Substitutions in a nanobody against the galactitol-specific EIIB component

The target is the galactitol-specific EIIB component of the PTS system: MKKLNVLVACGAGIATSTVVMKKVEDLFAENNIDANLIQIKIAEAASKQDDADMLISTTVLPTEYKIPAIKAMGFLTGLGVDKLQDEILTKAREIQAQ

The starting nanobody, numbered sequentially along its chain, is: QVQLVESGGGMVQPGGSLRLSCAASGFTFSGAEMSWVRRAPGKGPEWVSTIFDIIGYISYAESVEGRFTISRDNAKNTLYLQMNSLKPEDTALYYCAKDDDDSYEAVIAYWGQGTQVTVSS

In silico complex, binder last:
């Protein structure tokens, strides 16, 4: 199985991206998905997407990218976490099956 | 129908200030995650700021942090962007933006027509 490169993006400051990083790290560990998680700023996503398989952003992104992008605000709110986790896992497995 | 109408743009000199407004209708504004995005001449869109009241979430792009302040007035269904210490690099068409409440994809579903900000001496 390919090791995934996953970008985790937030606005200025890093505290909320650290929370999202931990939530995704734990989710992947529980589900045996091998991944590198890389913290970035949202403005960096366009330049860094070519070296990544997937983008998880705390909030909305200004445009579409070449890789799947999931909004992960649910990890901060605690709302809809099960469905958010299912969406992340579904995308990760789709990428691995390519 | 979701409608977003931006206003308050104009021409200012470097170091000046402007306050943008976005009048929102067609959805429950008070529970919505709202954003500002800008498009500079010849450039792709750039995320500027997001506010989500339910959890007290406010975030900014590094390029505007400390200079811009996002706010909202839920009684007036209005989103604001206070822009201080403006630079020529801030010249852009500024959009009020909203995602699709039913999607986990990180995409903007709704935009206004934008309001032009020009920072020039």
């Amino acid at each position: 199985m390919k090791k995934l490169n996953v970008l985790v993006a937030c606005g200025a400051g890093i505290a909320t991206s650290t929370v999202v990083m931990k939530k995704v790290e734990d989710l992947f560990a529980e589900n045996n998905i091998d991944a590198n998680l890389i913290q970035i700023k949202i403005a960096e996503a366009a330049s860094k997407q070519d070296d990544a398989d997937m983008l998880i952003s705390t909030t909305v992104l200004p445009t579409e990218y070449k890789i799947p992008a999931i909004k992960a605000m649910g990890f901060l709110t605690g709302l809809g976490v099960d469905k958010l986790q299912d969406e992340i896992l579904t995308k990760a497995r789709e990428i691995q099956a390519q | 129908q979701v409608q977003l109408v931006e206003s308050g743009g104009g021409m200012v000199q470097p170091g000046g200030s402007l306050r943008l407004s976005c009048a929102a209708s067609g959805f429950t504004f008070s529970g919505a995650e709202m954003s500002w995005v800008r498009r500079a001449p010849g450039k792709g869109p750039e995320w500027v700021s997001t506010i989500f009241d339910i959890i007290g979430y406010i975030s900014y792009a590094e390029s505007v942090e400390g200079r811009f302040t996002i706010s909202r007035d839920n009684a007036k269904n209005t989103l604001y962007l206070q822009m201080n210490s403006l630079k020529p690099e801030d010249t852009a068409l500024y959009y009020c933006a909203k995602d699709d409440d039913d999607s986990y994809e990180a995409v903007i579903a709704y935009w206004g027509q934008g309001t032009q900000v020009t920072v020039s001496s």

All structures and binding outcomes here are computational estimates, and none has been measured.

The first variant combines T50Q and D99V, and it underperforms the starting design in silico. Binder Thr50 hydrogen-bonds to target Thr59, whereas the longer glutamine reaches the backbone of target Thr58 and Val60. Valine at 99 still touches target Val60 but cannot replace the aspartate's salt bridge to target Lys71. Binder Glu33 also loses its bonds to target Thr59 and Lys71, so the lysine is stripped of both acidic partners, a plausible source of the loss.

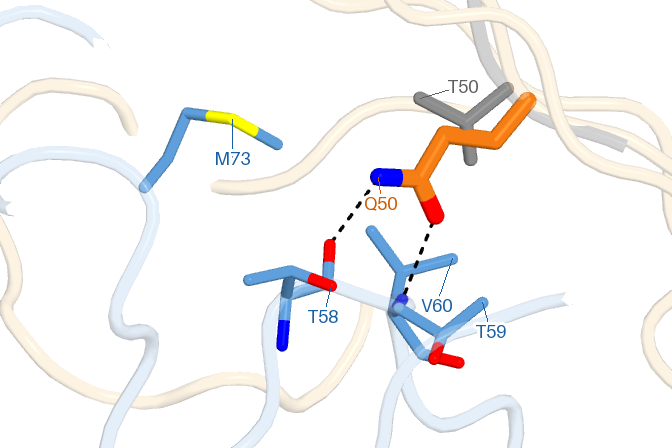
T50Q beside target Thr58, Thr59, Val60 and Met73, with the old side chain gray, the new one orange and target residues blue. The close-ups each come from a single predicted structure, whose polar contacts are dashed; some don't hold up in repeat predictions, and the text doesn't count them.

Y57T with I108F, again on the starting design, is expected to hurt badly. Binder Tyr57 had rested against target Thr16, Thr58, Met73 and Leu76, and binder Ile108 against target Val60 and Leu61. The variant cannot be placed reliably, so its contacts are unknown. Threonine may be too small for the first patch, or phenylalanine too bulky for the second.

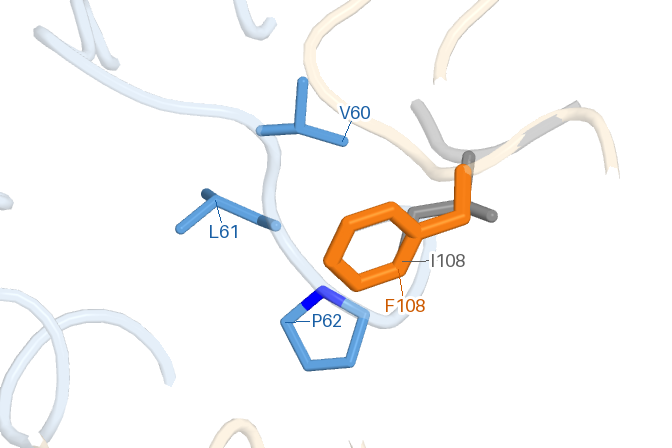
I108F near target Val60, Leu61 and Pro62.

The pair D99W and A106E is predicted to be very damaging, and no dependable binding mode emerges. Tryptophan removes a charge partner of target Lys71. Glutamate puts a long, charged side chain where binder Ala106 had fitted against target Leu61, Ala69 and Lys71, close enough for backbone hydrogen bonds to the first two. Either could be responsible.

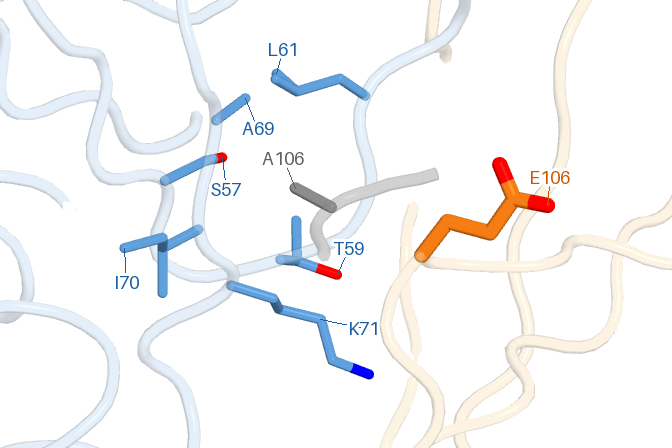
A106E, overlaid on the earlier design's pose, among target Ser57, Thr59, Leu61, Ala69, Ile70 and Lys71.

A variant carrying F52L and E105R outperforms the start in silico. Binder Phe52 touched target Met73 and Thr77, and leucine keeps only the methionine. Binder position 105 merely grazes the target with either charge, and binder Ala106 loses its backbone bond to target Ala69. These contacts do not explain the gain, but both substitutions are carried forward in the best design so far.

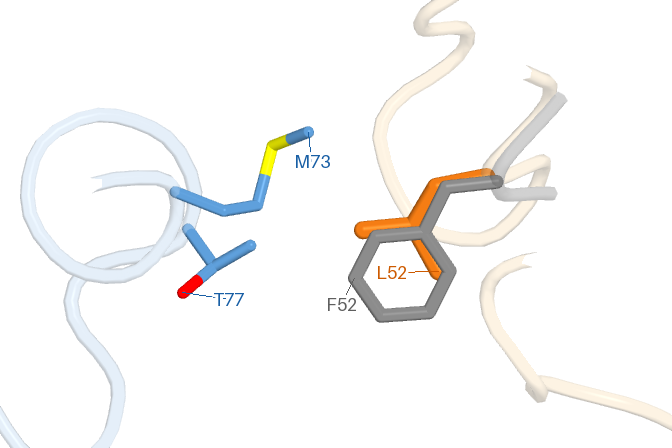
F52L next to target Met73 and Thr77.

Adding T50N and Y57D is expected to hurt severely, leaving the nanobody's position uncertain. Asparagine alters the binder's contact with target Thr59, while aspartate replaces the ring that covered target Met73 and Leu76. Burying a carboxylate against those nonpolar side chains should be costly, although the two effects cannot be separated here.

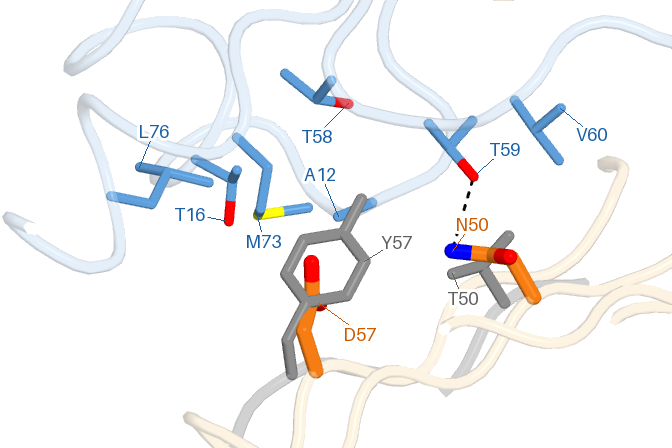
Y57D and T50N with target Thr16, Thr58, Thr59, Met73 and Leu76.

On its own, I108P is predicted to be advantageous. The isoleucine touched target Val60 and Leu61 and made a backbone hydrogen bond to the latter; proline, which has no amide hydrogen, retains just the Val60 contact. Elsewhere, binder Glu33 meets target Met73 and binder Pro45 meets target Thr63, while binder Ala106 leaves target Lys71. Proline may stiffen CDR3 in a shape that suits this surface, repaying the lost bond. It joins the best design so far.

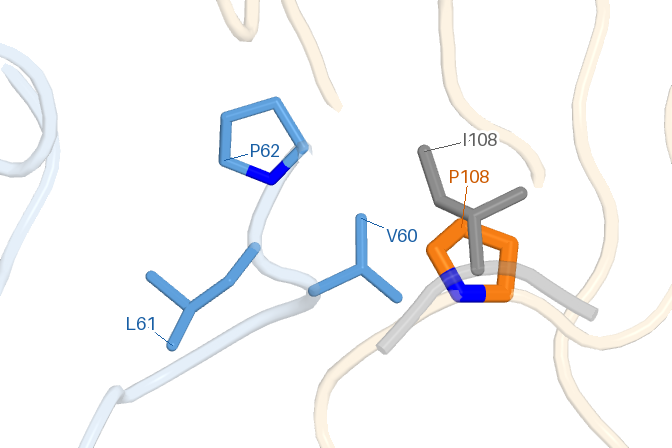
I108P alongside target Val60, Leu61 and Pro62.

Together, L52F, Y104H, R105V and A106G underperform that design by a wide margin in silico. Binder Phe52 regains target Thr77, and binder His104 keeps the tyrosine's contacts while adding a hydrogen bond to target Glu87. Valine at 105 makes no lasting contact. Glycine at 106 keeps the backbone bond to target Leu61 but has no methyl to rest on Leu61 and Ala69, and binder Glu33 and Thr50 both lose their hydrogen bonds to target Thr59. A looser loop and a weaker polar center could outweigh the additions.

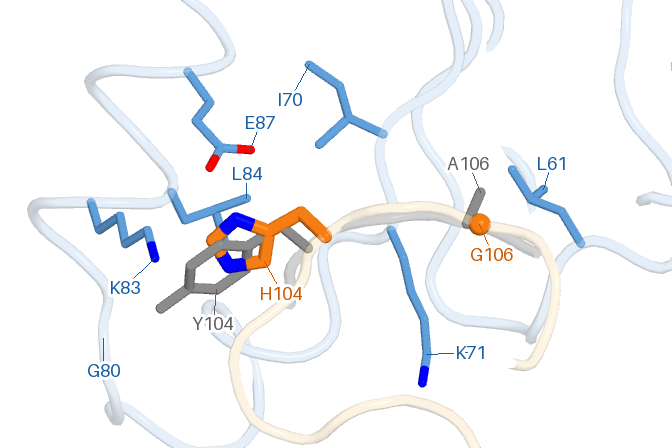
Y104H and A106G with target Leu61, Lys71, Lys83, Leu84 and Glu87.

The combination of G31D, D102E, V107A and P108M is predicted to be strongly damaging. Binder positions 31 and 102 have no stable target contact before or after, which points tentatively to the other two. Alanine at 107 reaches target Glu64 but gives up the valine's contact with target Thr63. Methionine at 108 still touches target Val60 without restraining the backbone as proline does, and binder Glu33 slips off target Met73.

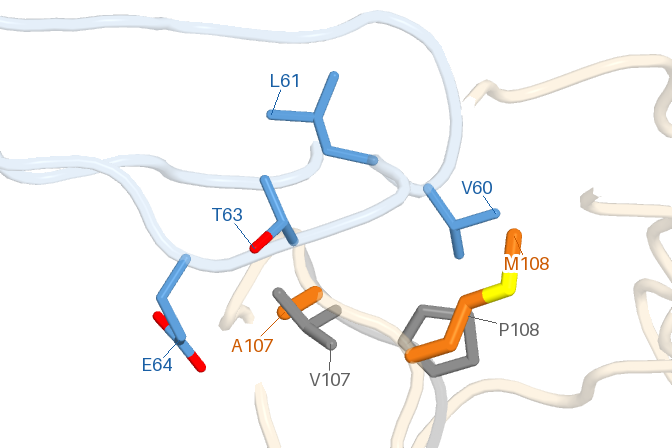
V107A and P108M beside target Val60, Leu61, Thr63 and Glu64.

D102R alone is predicted to be tolerated, with essentially no change. Neither side chain engages the target consistently, which probably explains why reversing the charge matters so little. The best design so far keeps its aspartate.

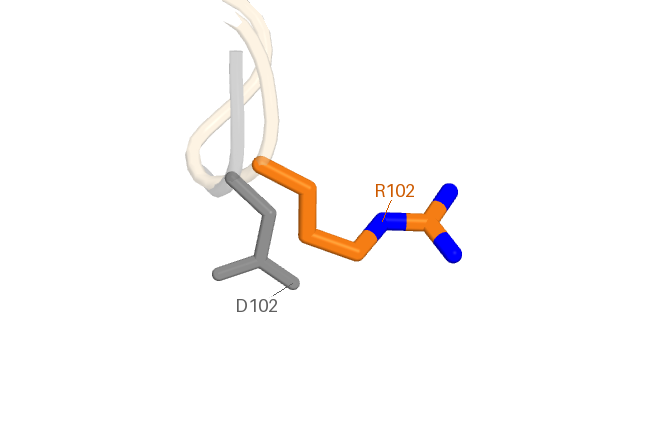
D102R, with no target residue close enough to draw.

With Y57E, S59I, S103T and V107L, the nanobody greatly underperforms in silico and has no trustworthy placement. Binder Ser59 and Ser103 had only brushed the target, while binder Val107 lay against target Thr63 and Glu64. Another acid in place of the ring at binder position 57 is a natural suspect, though any of the four substitutions may contribute.

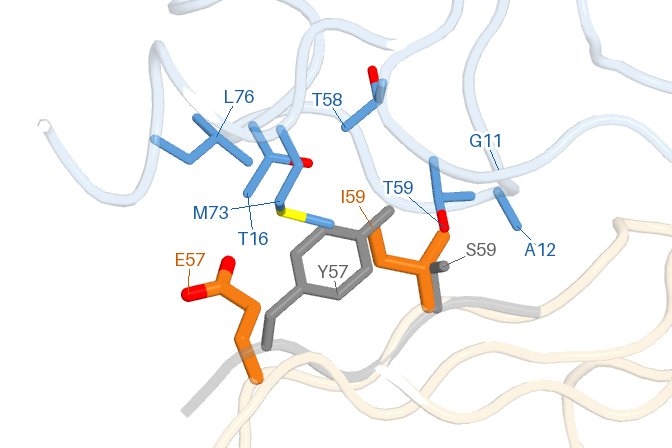
Y57E and S59I, overlaid on the earlier design's pose, near target Gly11, Thr16, Thr59, Met73 and Leu76.

L52N paired with Y104H is expected to hurt. The polar asparagine hardly reaches target Met73, where leucine had made a nonpolar contact. Histidine again preserves the backbone bond to target Lys71 and the contacts with target Lys83 and Leu84, and bonds to target Glu87, while binder Ile54 picks up target Thr77. Uncovering the methionine may cost more than these gains return, but histidine could also be a poorer fit than tyrosine.

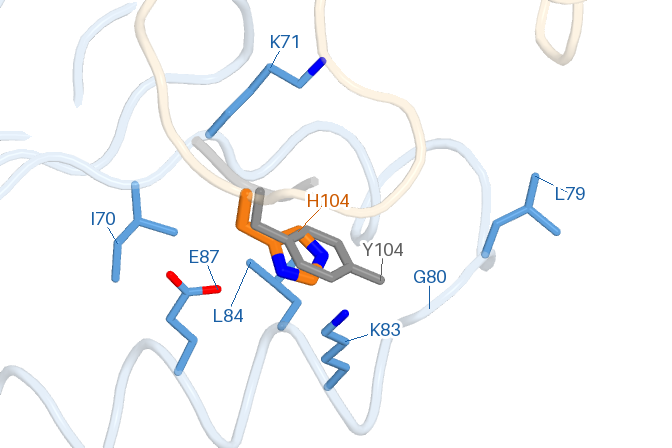
Y104H among target Lys71, Lys83, Leu84 and Glu87.

The single substitution E33W is predicted to be highly damaging. Tryptophan keeps the contact with target Met73 but loses the glutamate's hydrogen bond to target Thr59 and salt bridge to target Lys71. Binder Thr50 also stops resting against that threonine. New backbone hydrogen bonds linking binder Asp100 and Ser103 to the lysine do not compensate. Because this substitution stands alone, it is good evidence that the site prefers a compact acid to a large aromatic ring.

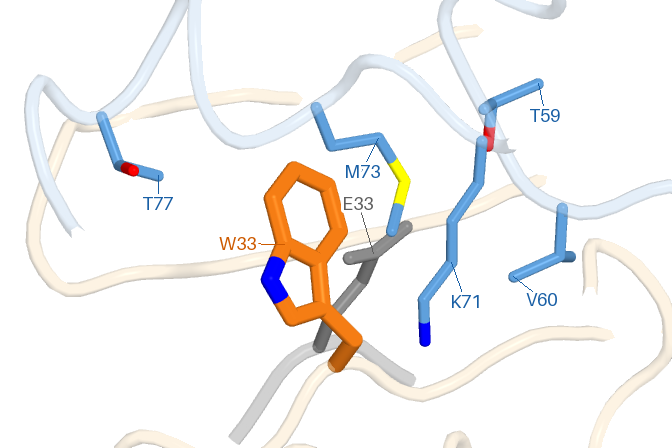
E33W facing target Thr59, Val60, Lys71, Met73 and Thr77.

A variant with V107P and P108M sharply underperforms in silico. Locally little changes, as binder position 107 still meets target Thr63 and Glu64, and 108 still meets target Val60. Farther away, binder Glu33 and Thr50 lose their hydrogen bonds to target Thr59, and Glu33 parts from target Met73. Moving the proline by one residue may reshape CDR3 enough to disturb how the whole face sits.

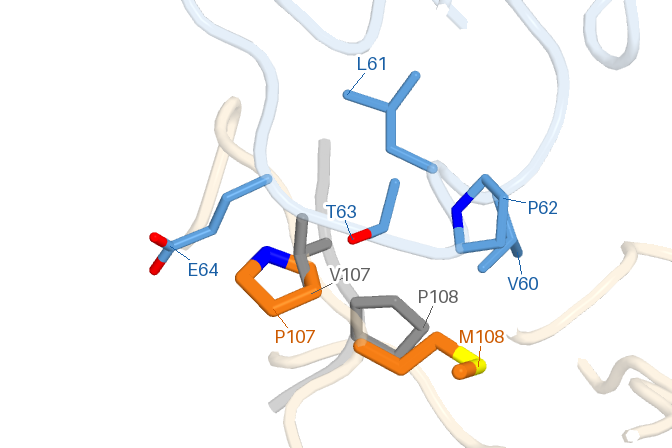
V107P and P108M along target residues Val60 to Glu64.

Introducing G31D, Y57F, S59E and D101E together is expected to help. Binder Phe57 keeps a ring against target Thr16, Met73 and Leu76, exchanging target Thr58 for Thr59. Where binder Ser59 scarcely reached the surface, the longer glutamate hydrogen-bonds to target Thr16 and the backbone of target Gly11. Binder Glu101 and Asp102 now touch target Leu79, and binder Ile54 touches target Thr77, while binder Asp31 has no stable contact. Binder Glu33 and Ala106 give up side-chain contacts with target Met73 and Leu61, respectively. The new hydrogen bonds are an attractive explanation, but no substitution is isolated, and all four pass into the best design so far.

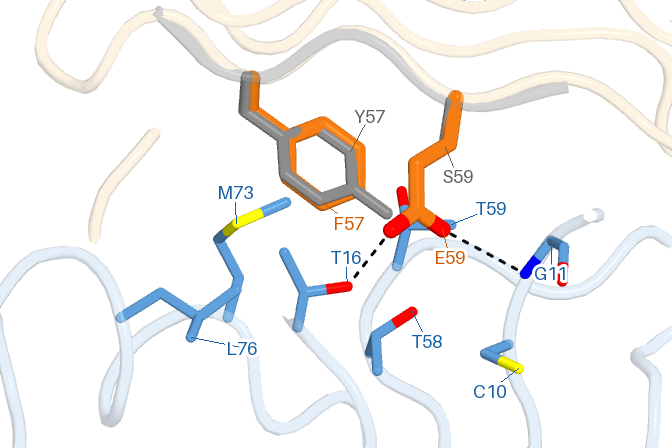
Y57F and S59E with target Gly11, Thr16, Thr58, Thr59, Met73 and Leu76.

Y104F is predicted to be neutral. Phenylalanine makes the same backbone bond to target Lys71 and lies against the same target residues, Lys83, Leu84 and Glu87, although binder Ala106 loses touch with target Ile70. The hydroxyl appears dispensable, but removing it brings no gain, so tyrosine stays.

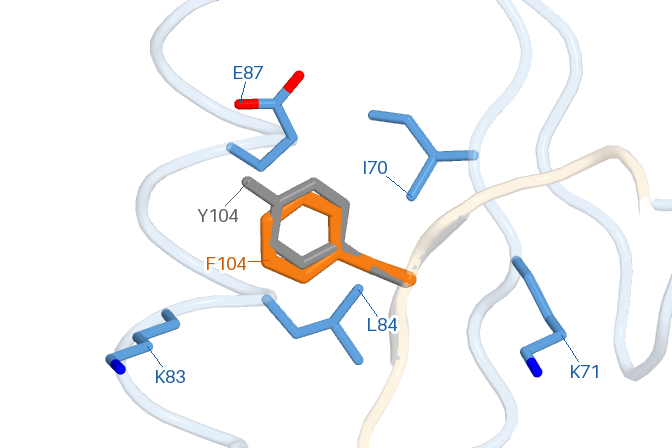
Y104F beside target Ile70, Lys71, Lys83, Leu84 and Glu87.

The set E59S, S103T, A106G and V107L is expected to hurt greatly, and the complex cannot be modelled with confidence. Serine at 59 is probably too short to bond to target Gly11 and Thr16, and glycine removes the methyl that sat against target Ala69 and Ile70. S103T and V107L also appeared in an earlier poorly placed variant, so the blame cannot be assigned.

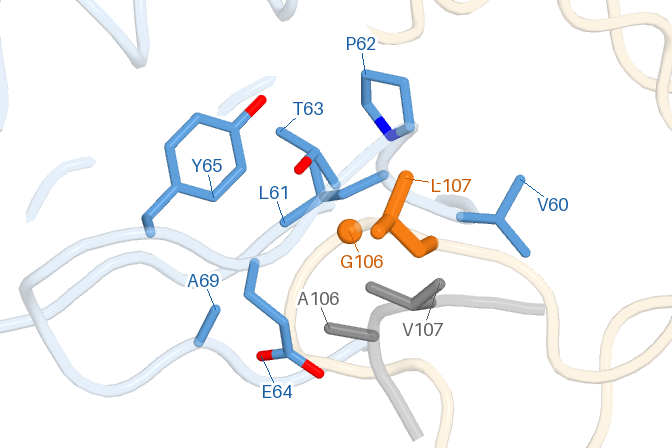
A106G and V107L, overlaid on the earlier design's pose, near target Leu61, Thr63, Glu64 and Ala69.

The best design overall carries G31D, F52L, Y57F, S59E, D101E, E105R and I108P. It far outperforms the start in silico, and its interface is predicted with confidence. Its sequence is: QVQLVESGGGMVQPGGSLRLSCAASGFTFSDAEMSWVRRAPGKGPEWVSTILDIIGFIEYAESVEGRFTISRDNAKNTLYLQMNSLKPEDTALYYCAKDDEDSYRAVPAYWGQGTQVTVSS

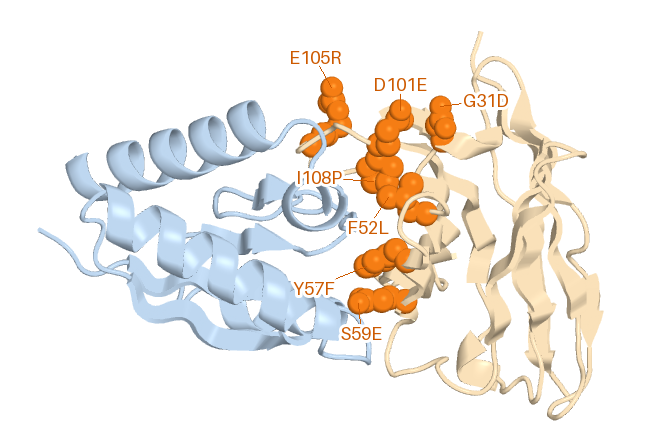
The whole final complex, with the target pale blue, the binder pale orange and side chains that differ from the start as orange spheres.

The predictions favor a binder with a polar center, in which its Glu33 and Asp99 pair with target Lys71 and its Glu33 and Thr50 hydrogen-bond to target Thr59. Beside this, target Met73, Leu76 and Thr77 suit nonpolar cover from CDR2: an aromatic ring at 57, leucine at 52 and isoleucines at 54 and 55. Glutamate at binder position 59 adds hydrogen bonds to target Gly11 and Thr16, while the binder's framework Trp47 lies across target Gly11, Ile42, Thr59 and Pro62. In CDR3, the favored pattern is tyrosine or phenylalanine at 104 and alanine at 106, both bonded to the target backbone, followed by valine at 107 and proline at 108.

The clearest thing to avoid is a bulky aromatic in place of binder Glu33. With less certainty, because they come in combinations, the predictions also disfavor small or acidic residues at binder position 57, amides at 50 or 52, loss of the acid at 99, histidine at 104, glycine or glutamate at 106, and replacement of the valine and proline at 107 and 108.